Mutations in a minibinder against a DUF2693 domain-containing protein

The target was a DUF2693 domain-containing protein from Cytophagales.

Target sequence: MNKLTNQDRSQVFSTAWSVLPDCTNFAEALRKAWASYKLRKAMNEGIVAFVYRKKDGSFRPAAGTLQLDLLHTDYTPKSEREPQLSVLTYFDAQRMDWRSCKVANLLLAA

Starting binder sequence: SLENLSVEQLERIEEGLFDYLAALIDSGKASKKEIRDQYKIVKGIWDLIEAAQEREEAEEAAAQ

This is the structural model for those sequences.
Amino acid sequence: MNKLTNQDRSQVFSTAWSVLPDCTNFAEALRKAWASYKLRKAMNEGIVAFVYRKKDGSFRPAAGTLQLDLLHTDYTPKSEREPQLSVLTYFDAQRMDWRSCKVANLLLAA
Amino acid sequence: SLENLSVEQLERIEEGLFDYLAALIDSGKASKKEIRDQYKIVKGIWDLIEAAQEREEAEEAAAQ
């Protein structure tokens, strides 16, 4: 029963402005912002496959989740302080550890 | 006015407003005031969507 709220919509736009310097234009920044929202929502319900560009330019296929009780882990990352809108933090099911990527580096489905 | 539109109809309007806002920003010709004014229109549509969602939920519940 999780509906898209006006707070969610506003946060997506804030994300777009935050990632804009790393994107070609605002249209791309907005698409990336929506993609990150959808990924986070899906990751609250299970393990989600996605791809992003690493700092060295290569691509990382990832299997990530935010639903830690399904993975039976009791480790909580220190990166839970103030989350950044431009950064997607996820539990990597292949590494059994937390990772993050820049929202601007997400690869969108064609 | 727009208060009688469905969630689906309002979401299509919202999509158009997103496209227009992004094009306005990317044109490089719009003032900051013009961009803020357009974003206020988008927020107005979000309020209408939220009201329509509540209305449709109430109608679905009443149909049971």
């Amino acid at each position: 029963m999780n509906k898209l709220t006006n707070q969610d919509r506003s946060q997506v736009f804030s994300t777009a402005w935050s990632v804009l310097p790393d994107c070609t234009n605002f249209a791309e920044a907005l698409r990336k912002a929506w993609a990150s929202y959808k990924l986070r929502k899906a990751m609250n319900e299970g393990i989600v496959a996605f791809v992003y560009r690493k700092k060295d330019g290569s691509f990382r296929p990832a299997a990530g989740t935010l639903q830690l009780d399904l993975l039976h882990t009791d480790y909580t990352p220190k990166s839970e302080r103030e989350p950044q809108l431009s950064v997607l933090t996820y539990f990597d099911a292949q590494r059994m550890d937390w990772r993050s990527c820049k929202v601007a580096n997400l690869l969108l489905a064609a | 006015s727009l208060e009688n539109l469905s969630v689906e109809q309002l979401e299509r309007i919202e999509e158009g407003l997103f496209d227009y806002l992004a094009a306005l920003i990317d044109s490089g010709k719009a003032s900051k005031k013009e961009i803020r004014d357009q974003y206020k229109i988008v927020k107005g549509i979000w309020d209408l969507i939220e009201a329509a969602q509540e209305r449709e939920e109430a109608e679905e519940a009443a149909a049971q």

All structures and binding effects described here were computed, not measured.

1. With D to P at position 26 and I to T at position 49, the binder was expected to bind far less tightly. Binder D26 had touched target N25 and F26 and hydrogen-bonded to the backbone of target F26 and A27, while binder I49 only grazed target R9. The variant could not be placed reliably. Proline cannot make those side-chain bonds and strains helices, a plausible but untested cause.

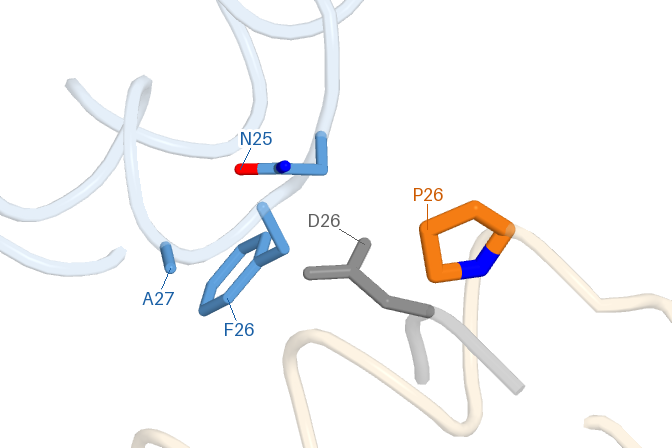
D to P at position 26 near target N25, F26 and A27, with the old side chain gray, the new one orange and target residues blue. These views use one predicted model apiece and draw its polar contacts as dashes; some don't hold up in repeat predictions, and the text doesn't count them.

2. The variant with E to K at position 14 and I to V at position 25 was predicted to bind much worse. In the first helix, binder E14 had formed a salt bridge with target R9, and binder I25 had rested against target W17 and F26. No dependable complex emerged. Charge repulsion, a shortened hydrophobic side chain or both could have been responsible.

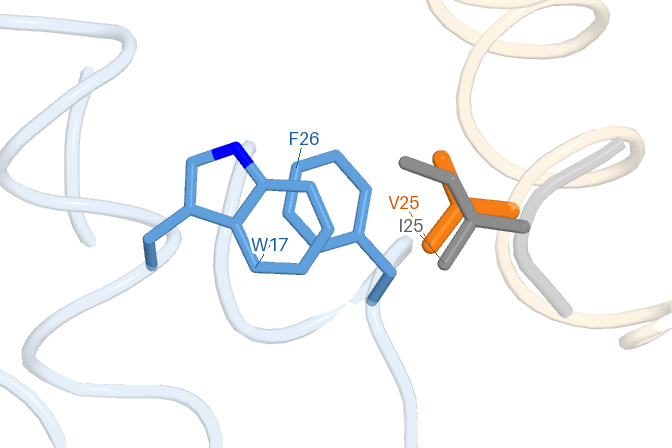
I to V at position 25, with target W17 and F26.

3. Binding was examined for I to S at position 25 with D to Y at position 26, and the prediction was a large loss relative to the working design. The variant's placement was uncertain. Serine offers little surface to target W17 and F26, and tyrosine seemed ill suited to replace aspartate's compact hydrogen bonds to the target backbone.

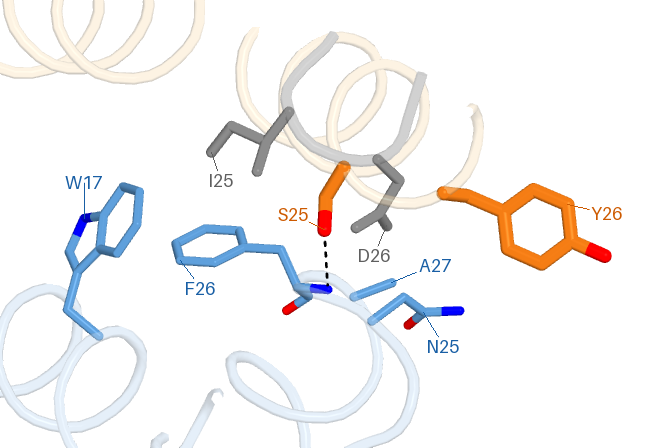
I to S at position 25 and D to Y at position 26, with target W17, N25, F26 and A27.

4. E to Q at position 50: essentially no change in predicted binding. In the second helix, binder E50 had both touched and hydrogen-bonded to target N6. Glutamine kept the hydrogen bond, suggesting that the negative charge was dispensable. The mutation was not carried forward.

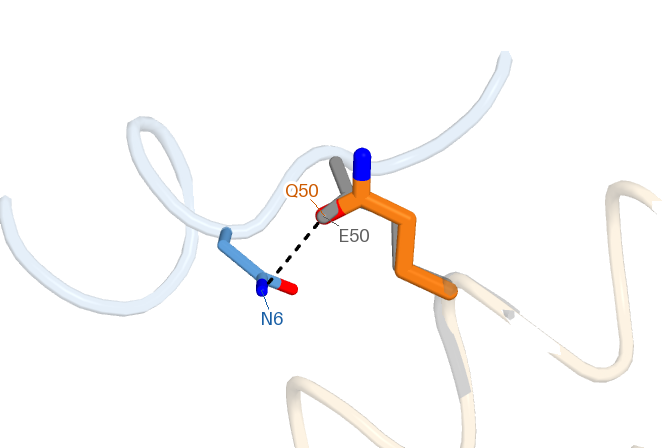
E to Q at position 50, with target N6.

5. With W to L at position 46 and I to L at position 49, the binder was expected to bind much less tightly. Binder W46 had spread across target R9, S10 and F13, whereas I49 was marginal. The model found no convincing arrangement for the variant. Losing the broad indole ring was the likelier cause, though the mutations were not separated.

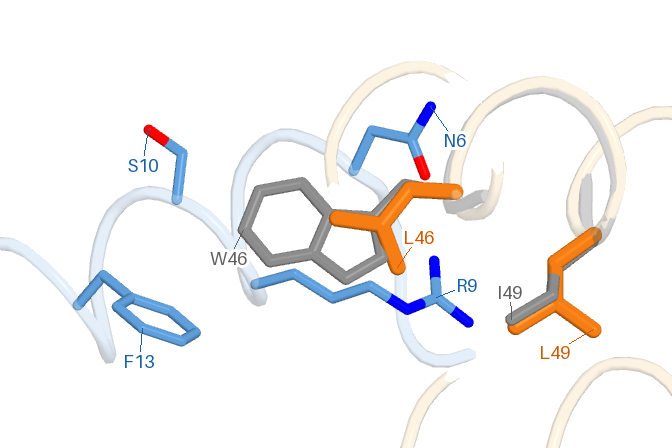
W to L at position 46 and I to L at position 49, overlaid on the working design beside target N6, R9, S10 and F13.

6. The variant with E to Y at position 50 and E to Q at position 57 was predicted to bind worse. Binder E50 had hydrogen-bonded to target N6, and binder E57 had lain against target K3 in a salt bridge. The new contacts were unresolved, but tyrosine may have fitted poorly beside N6, and neutral glutamine cannot form a salt bridge.

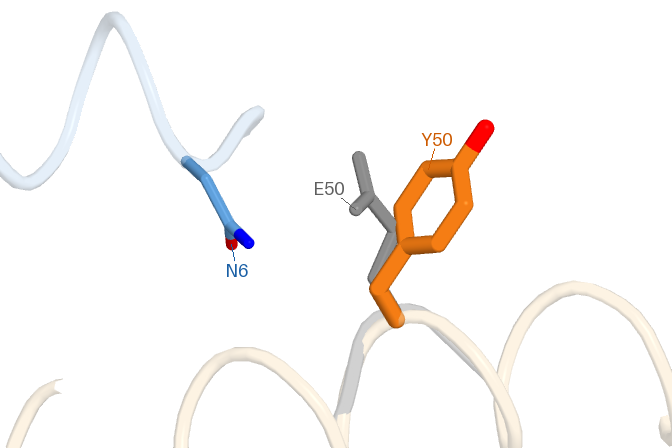
E to Y at position 50, overlaid on the working design beside target N6.

7. For A to Y at position 22 with W to Q at position 46, the computed result was a loss in binding relative to the working design. Binder A22 had sat against target A27, where tyrosine may have lacked room, and glutamine gave up the aromatic surface that W46 presented to target F13. Without a trustworthy complex, neither explanation could be checked.

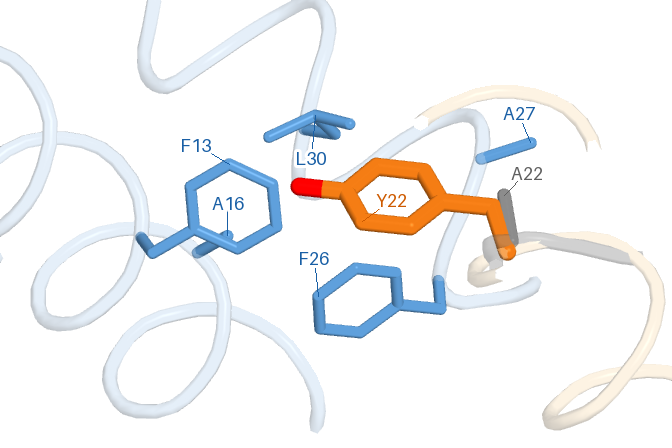
A to Y at position 22, overlaid on the working design beside target F13, A16, F26, A27 and L30.

8. E to Y at position 14 and E to M at position 50: a far worse binder, by prediction. No clear binding mode was found. Tyrosine removed the charge that paired with target R9, and methionine is a poor hydrogen-bond partner for target N6, so either polar contact could have mattered.

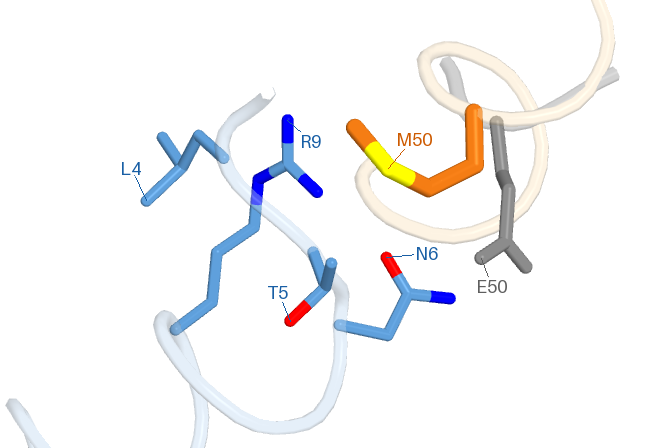
E to M at position 50, overlaid on the working design beside target L4, T5, N6 and R9.

9. With I to L at position 45, the binder was expected to bind about as tightly. Neither residue made a consistent contact with the target from this second-helix position, which probably explained the tolerance. The working design stayed unchanged.

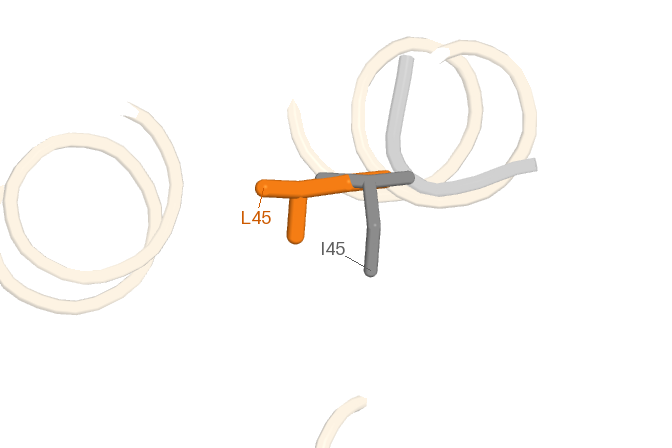
I to L at position 45, with no target residue close enough to draw.

10. The variant with F to L at position 18 and D to N at position 26 was predicted to bind far worse. Binder F18 had nestled against target F13, L30 and W34, and the variant had no reliable placement. Leucine offers less surface, while asparagine generally accepts backbone hydrogen bonds more weakly than aspartate; their effects could not be disentangled.

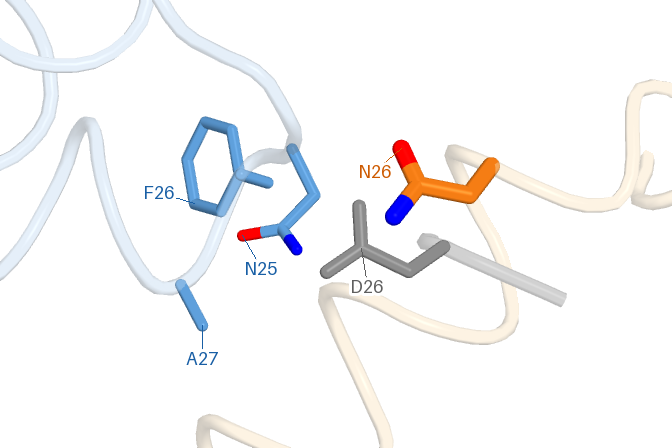
D to N at position 26, with target N25, F26 and A27.

11. Binding was examined for E to Q at position 50 with Q to Y at position 53, and the prediction was a large gain over the working design. Binder Q53 had only brushed target K3, L4 and R9. Tyrosine lay against K3 and hydrogen-bonded to R9 and the L4 backbone, while binder Q50 bonded to that backbone instead of target N6. Since Q50 alone had been neutral, tyrosine's ring and hydroxyl probably supplied the gain, perhaps with Q50's help. Both mutations entered the working design.

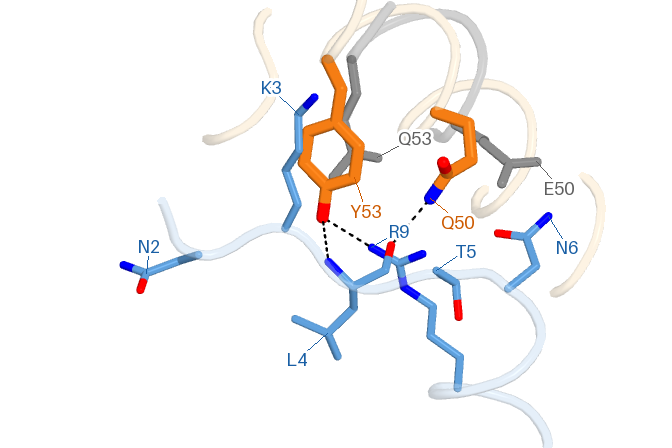
E to Q at position 50 and Q to Y at position 53, with target N2, K3, L4, T5, N6 and R9.

12. F to E at position 18: a better predicted binder. Glutamate lost phenylalanine's contact with target L30 but still touched target F13 and W34, and added a hydrogen bond to W34, whose ring NH suits a carboxylate. Elsewhere, binder A22 reached target F26, binder W46 reached target N6, and binder Q50 switched from the target's L4 backbone to R9. The new bond or these adjustments may have produced the gain. E18 joined the working design.

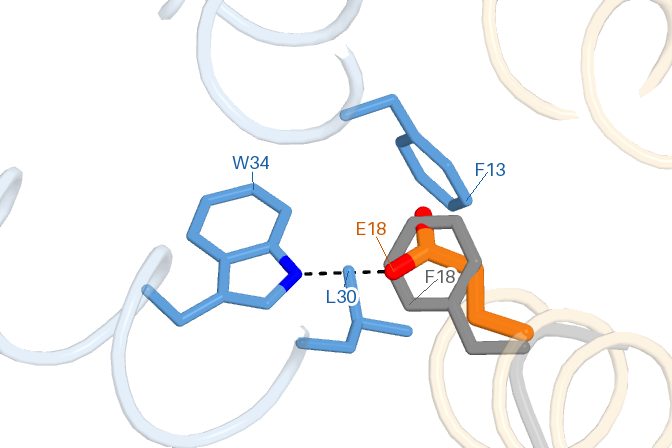
F to E at position 18, with target F13, L30 and W34.

13. With W to L at position 46 and Q to K at position 50, the binder was expected to bind far less tightly. The variant could not be positioned with confidence. Leucine was probably too small to span target N6, R9, S10 and F13 as tryptophan had, and lysine put a positive charge where glutamine had bonded to R9.

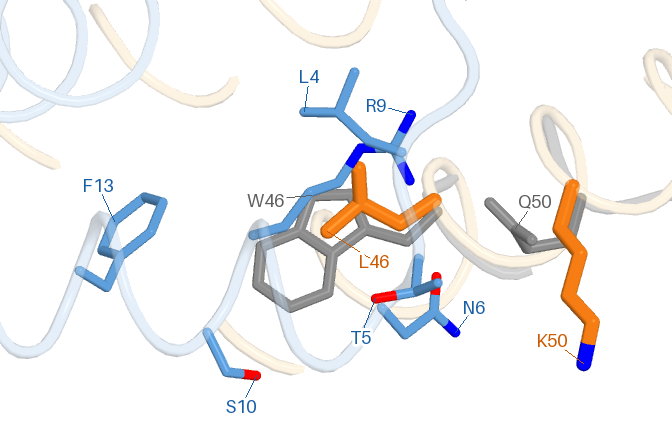
W to L at position 46 and Q to K at position 50, overlaid on the working design beside target L4, T5, N6, R9, S10 and F13.

14. The variant with L to Q at position 21 and I to V at position 25 was predicted to bind much worse. Binder L21 had covered target F13, and I25 had met target W17 and F26. The resulting complex was uncertain, but one more polar and one shorter side chain plausibly matched this aromatic patch less well.

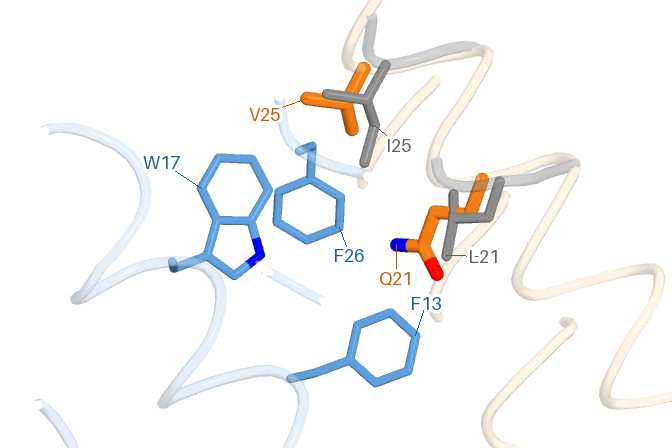
L to Q at position 21 and I to V at position 25, with target F13, W17 and F26.

15. For E to Y at position 18 with Q to D at position 50, the computed result was a large loss in binding relative to the working design. Binder Y18 touched target F13, L30 and W34 but lacked the hydrogen bond to W34, while binder D50 turned a hydrogen bond with target R9 into a salt bridge. Binder A22, W46 and I49 lost contact with target F26, S10 and R9, respectively. The new charge pair apparently did not compensate, though these contacts hardly explained so large a drop.

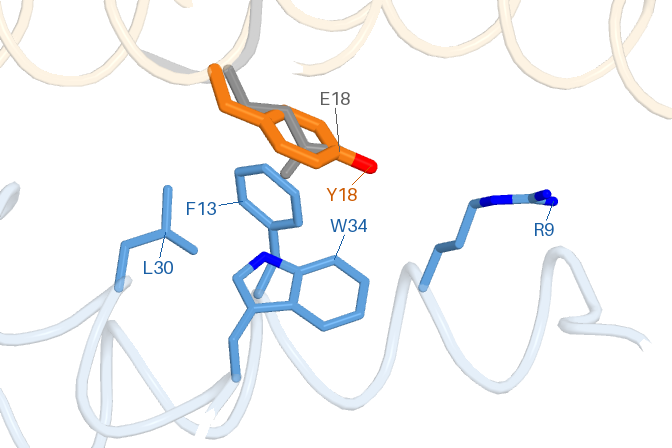
E to Y at position 18, with target R9, F13, L30 and W34.

16. L to K at position 21: a much worse binder in the prediction. No credible complex was obtained. This lone mutation put a charge where leucine had met the ring of target F13, suggesting that the position needed a nonpolar side chain.

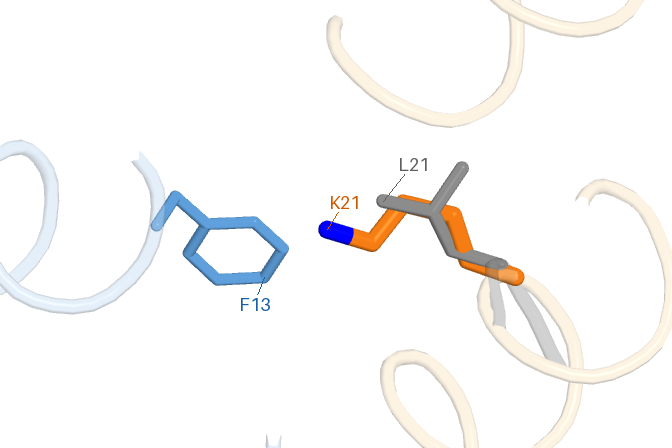
L to K at position 21, overlaid on the working design beside target F13.

17. With L to F at position 21 and E to D at position 57, the binder was expected to bind about as tightly. Binder F21 kept target F13 and also reached target W17 and F26. Binder D57 retained the salt bridge to target K3 but no longer lay along it. The mutations may have been individually neutral or may have offset each other, and neither was kept.

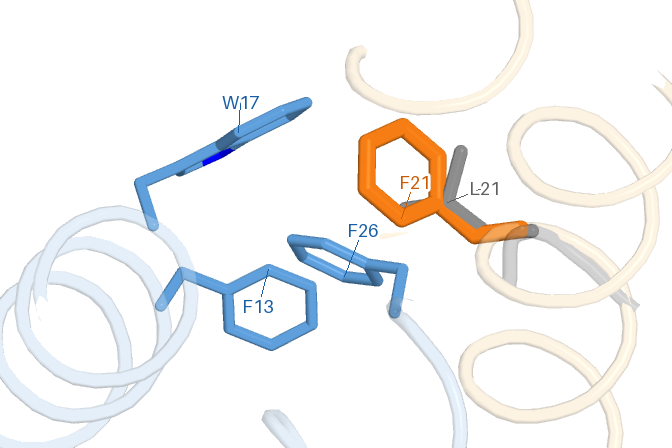
L to F at position 21, with target F13, W17 and F26.

18. The variant with E to V at position 18 and Y to D at position 53 was predicted to bind worse. Binder V18 touched only target F13, abandoning W34. Binder D53 still met target K3 but lost the hydrogen bonds to L4 and R9. Binder Q50 gained a bond to target N6, yet the binder's E14 salt bridge disappeared, as did A22's contact with target F26 and W46's with N6. Both replacements seemed too short to reach the former partners.

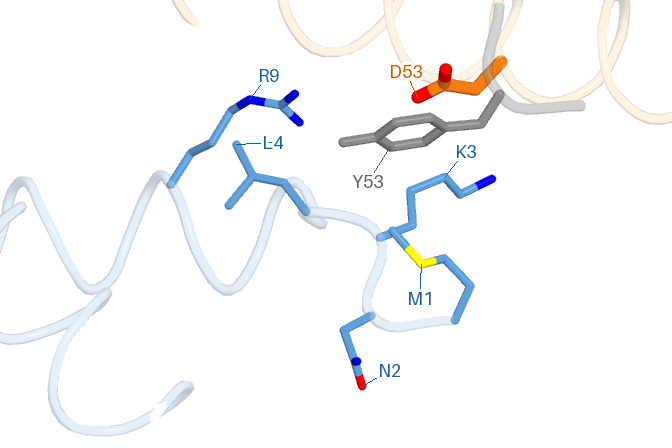
Y to D at position 53, with target M1, N2, K3, L4 and R9.

19. Binding was examined for W to Y at position 46 with Y to I at position 53, and the prediction was a large loss relative to the working design. Binder Y46 touched only target R9, giving up N6, S10 and F13. Binder I53 stayed against target K3 but had no hydroxyl to bond with L4 or R9, and binder Q50 also lost its bond to R9. Reduced coverage and missing hydrogen bonds probably both contributed.

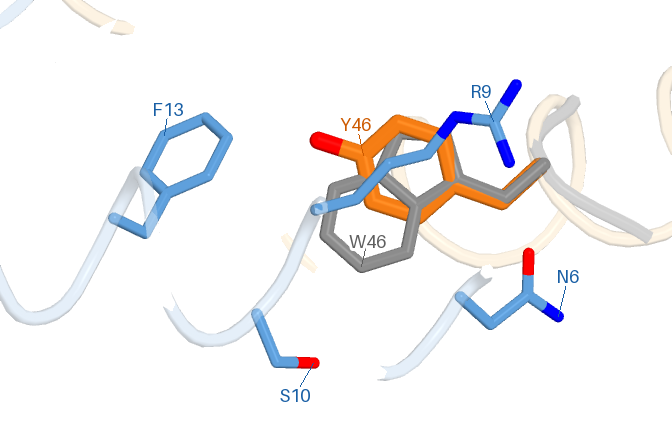
W to Y at position 46, with target N6, R9, S10 and F13.

The best design overall came from trial 12 and carried F to E at position 18, E to Q at position 50 and Q to Y at position 53. It had a confidently modelled interface and was predicted to bind far better than the starting binder.

Final binder sequence: SLENLSVEQLERIEEGLEDYLAALIDSGKASKKEIRDQYKIVKGIWDLIQAAYEREEAEEAAAQ

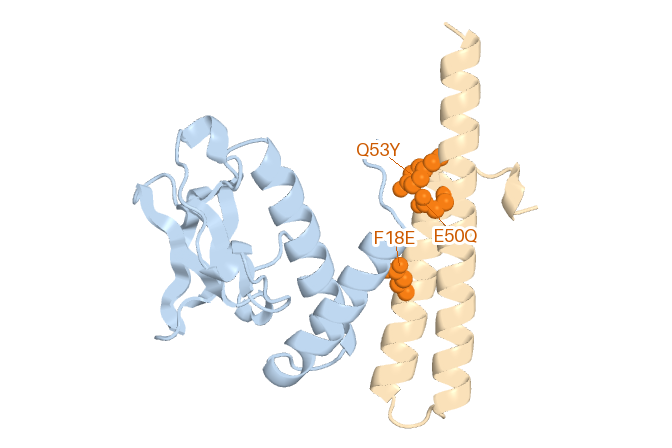
The final complex, with the target pale blue, the binder pale orange and side chains that differ from the start as orange spheres.

The predictions favored nonpolar coverage of the target's aromatic patch, F13, W17 and F26: leucine or perhaps phenylalanine at binder position 21, isoleucine at 25 and a small alanine at 22. Binder Y39, never varied, also met this patch, and the broad W46 spanned target N6, R9, S10 and F13. Around these, they favored polar partners: binder E18 for target W34, D26 for the backbone of target F26 and A27, E14 and Q50 for target R9, the unvaried D47 for target N6, and an acid at 57 for target K3. Binder Y53 combined a ring against target K3 with hydrogen bonds to L4 and R9.

The predictions argued against lysine at binder position 21, smaller side chains at 25, 46 or 53, replacing E14 or D26, and positive charges facing target R9. Apart from the lysine at 21, these cautions came from paired mutations and were less certain for any one position.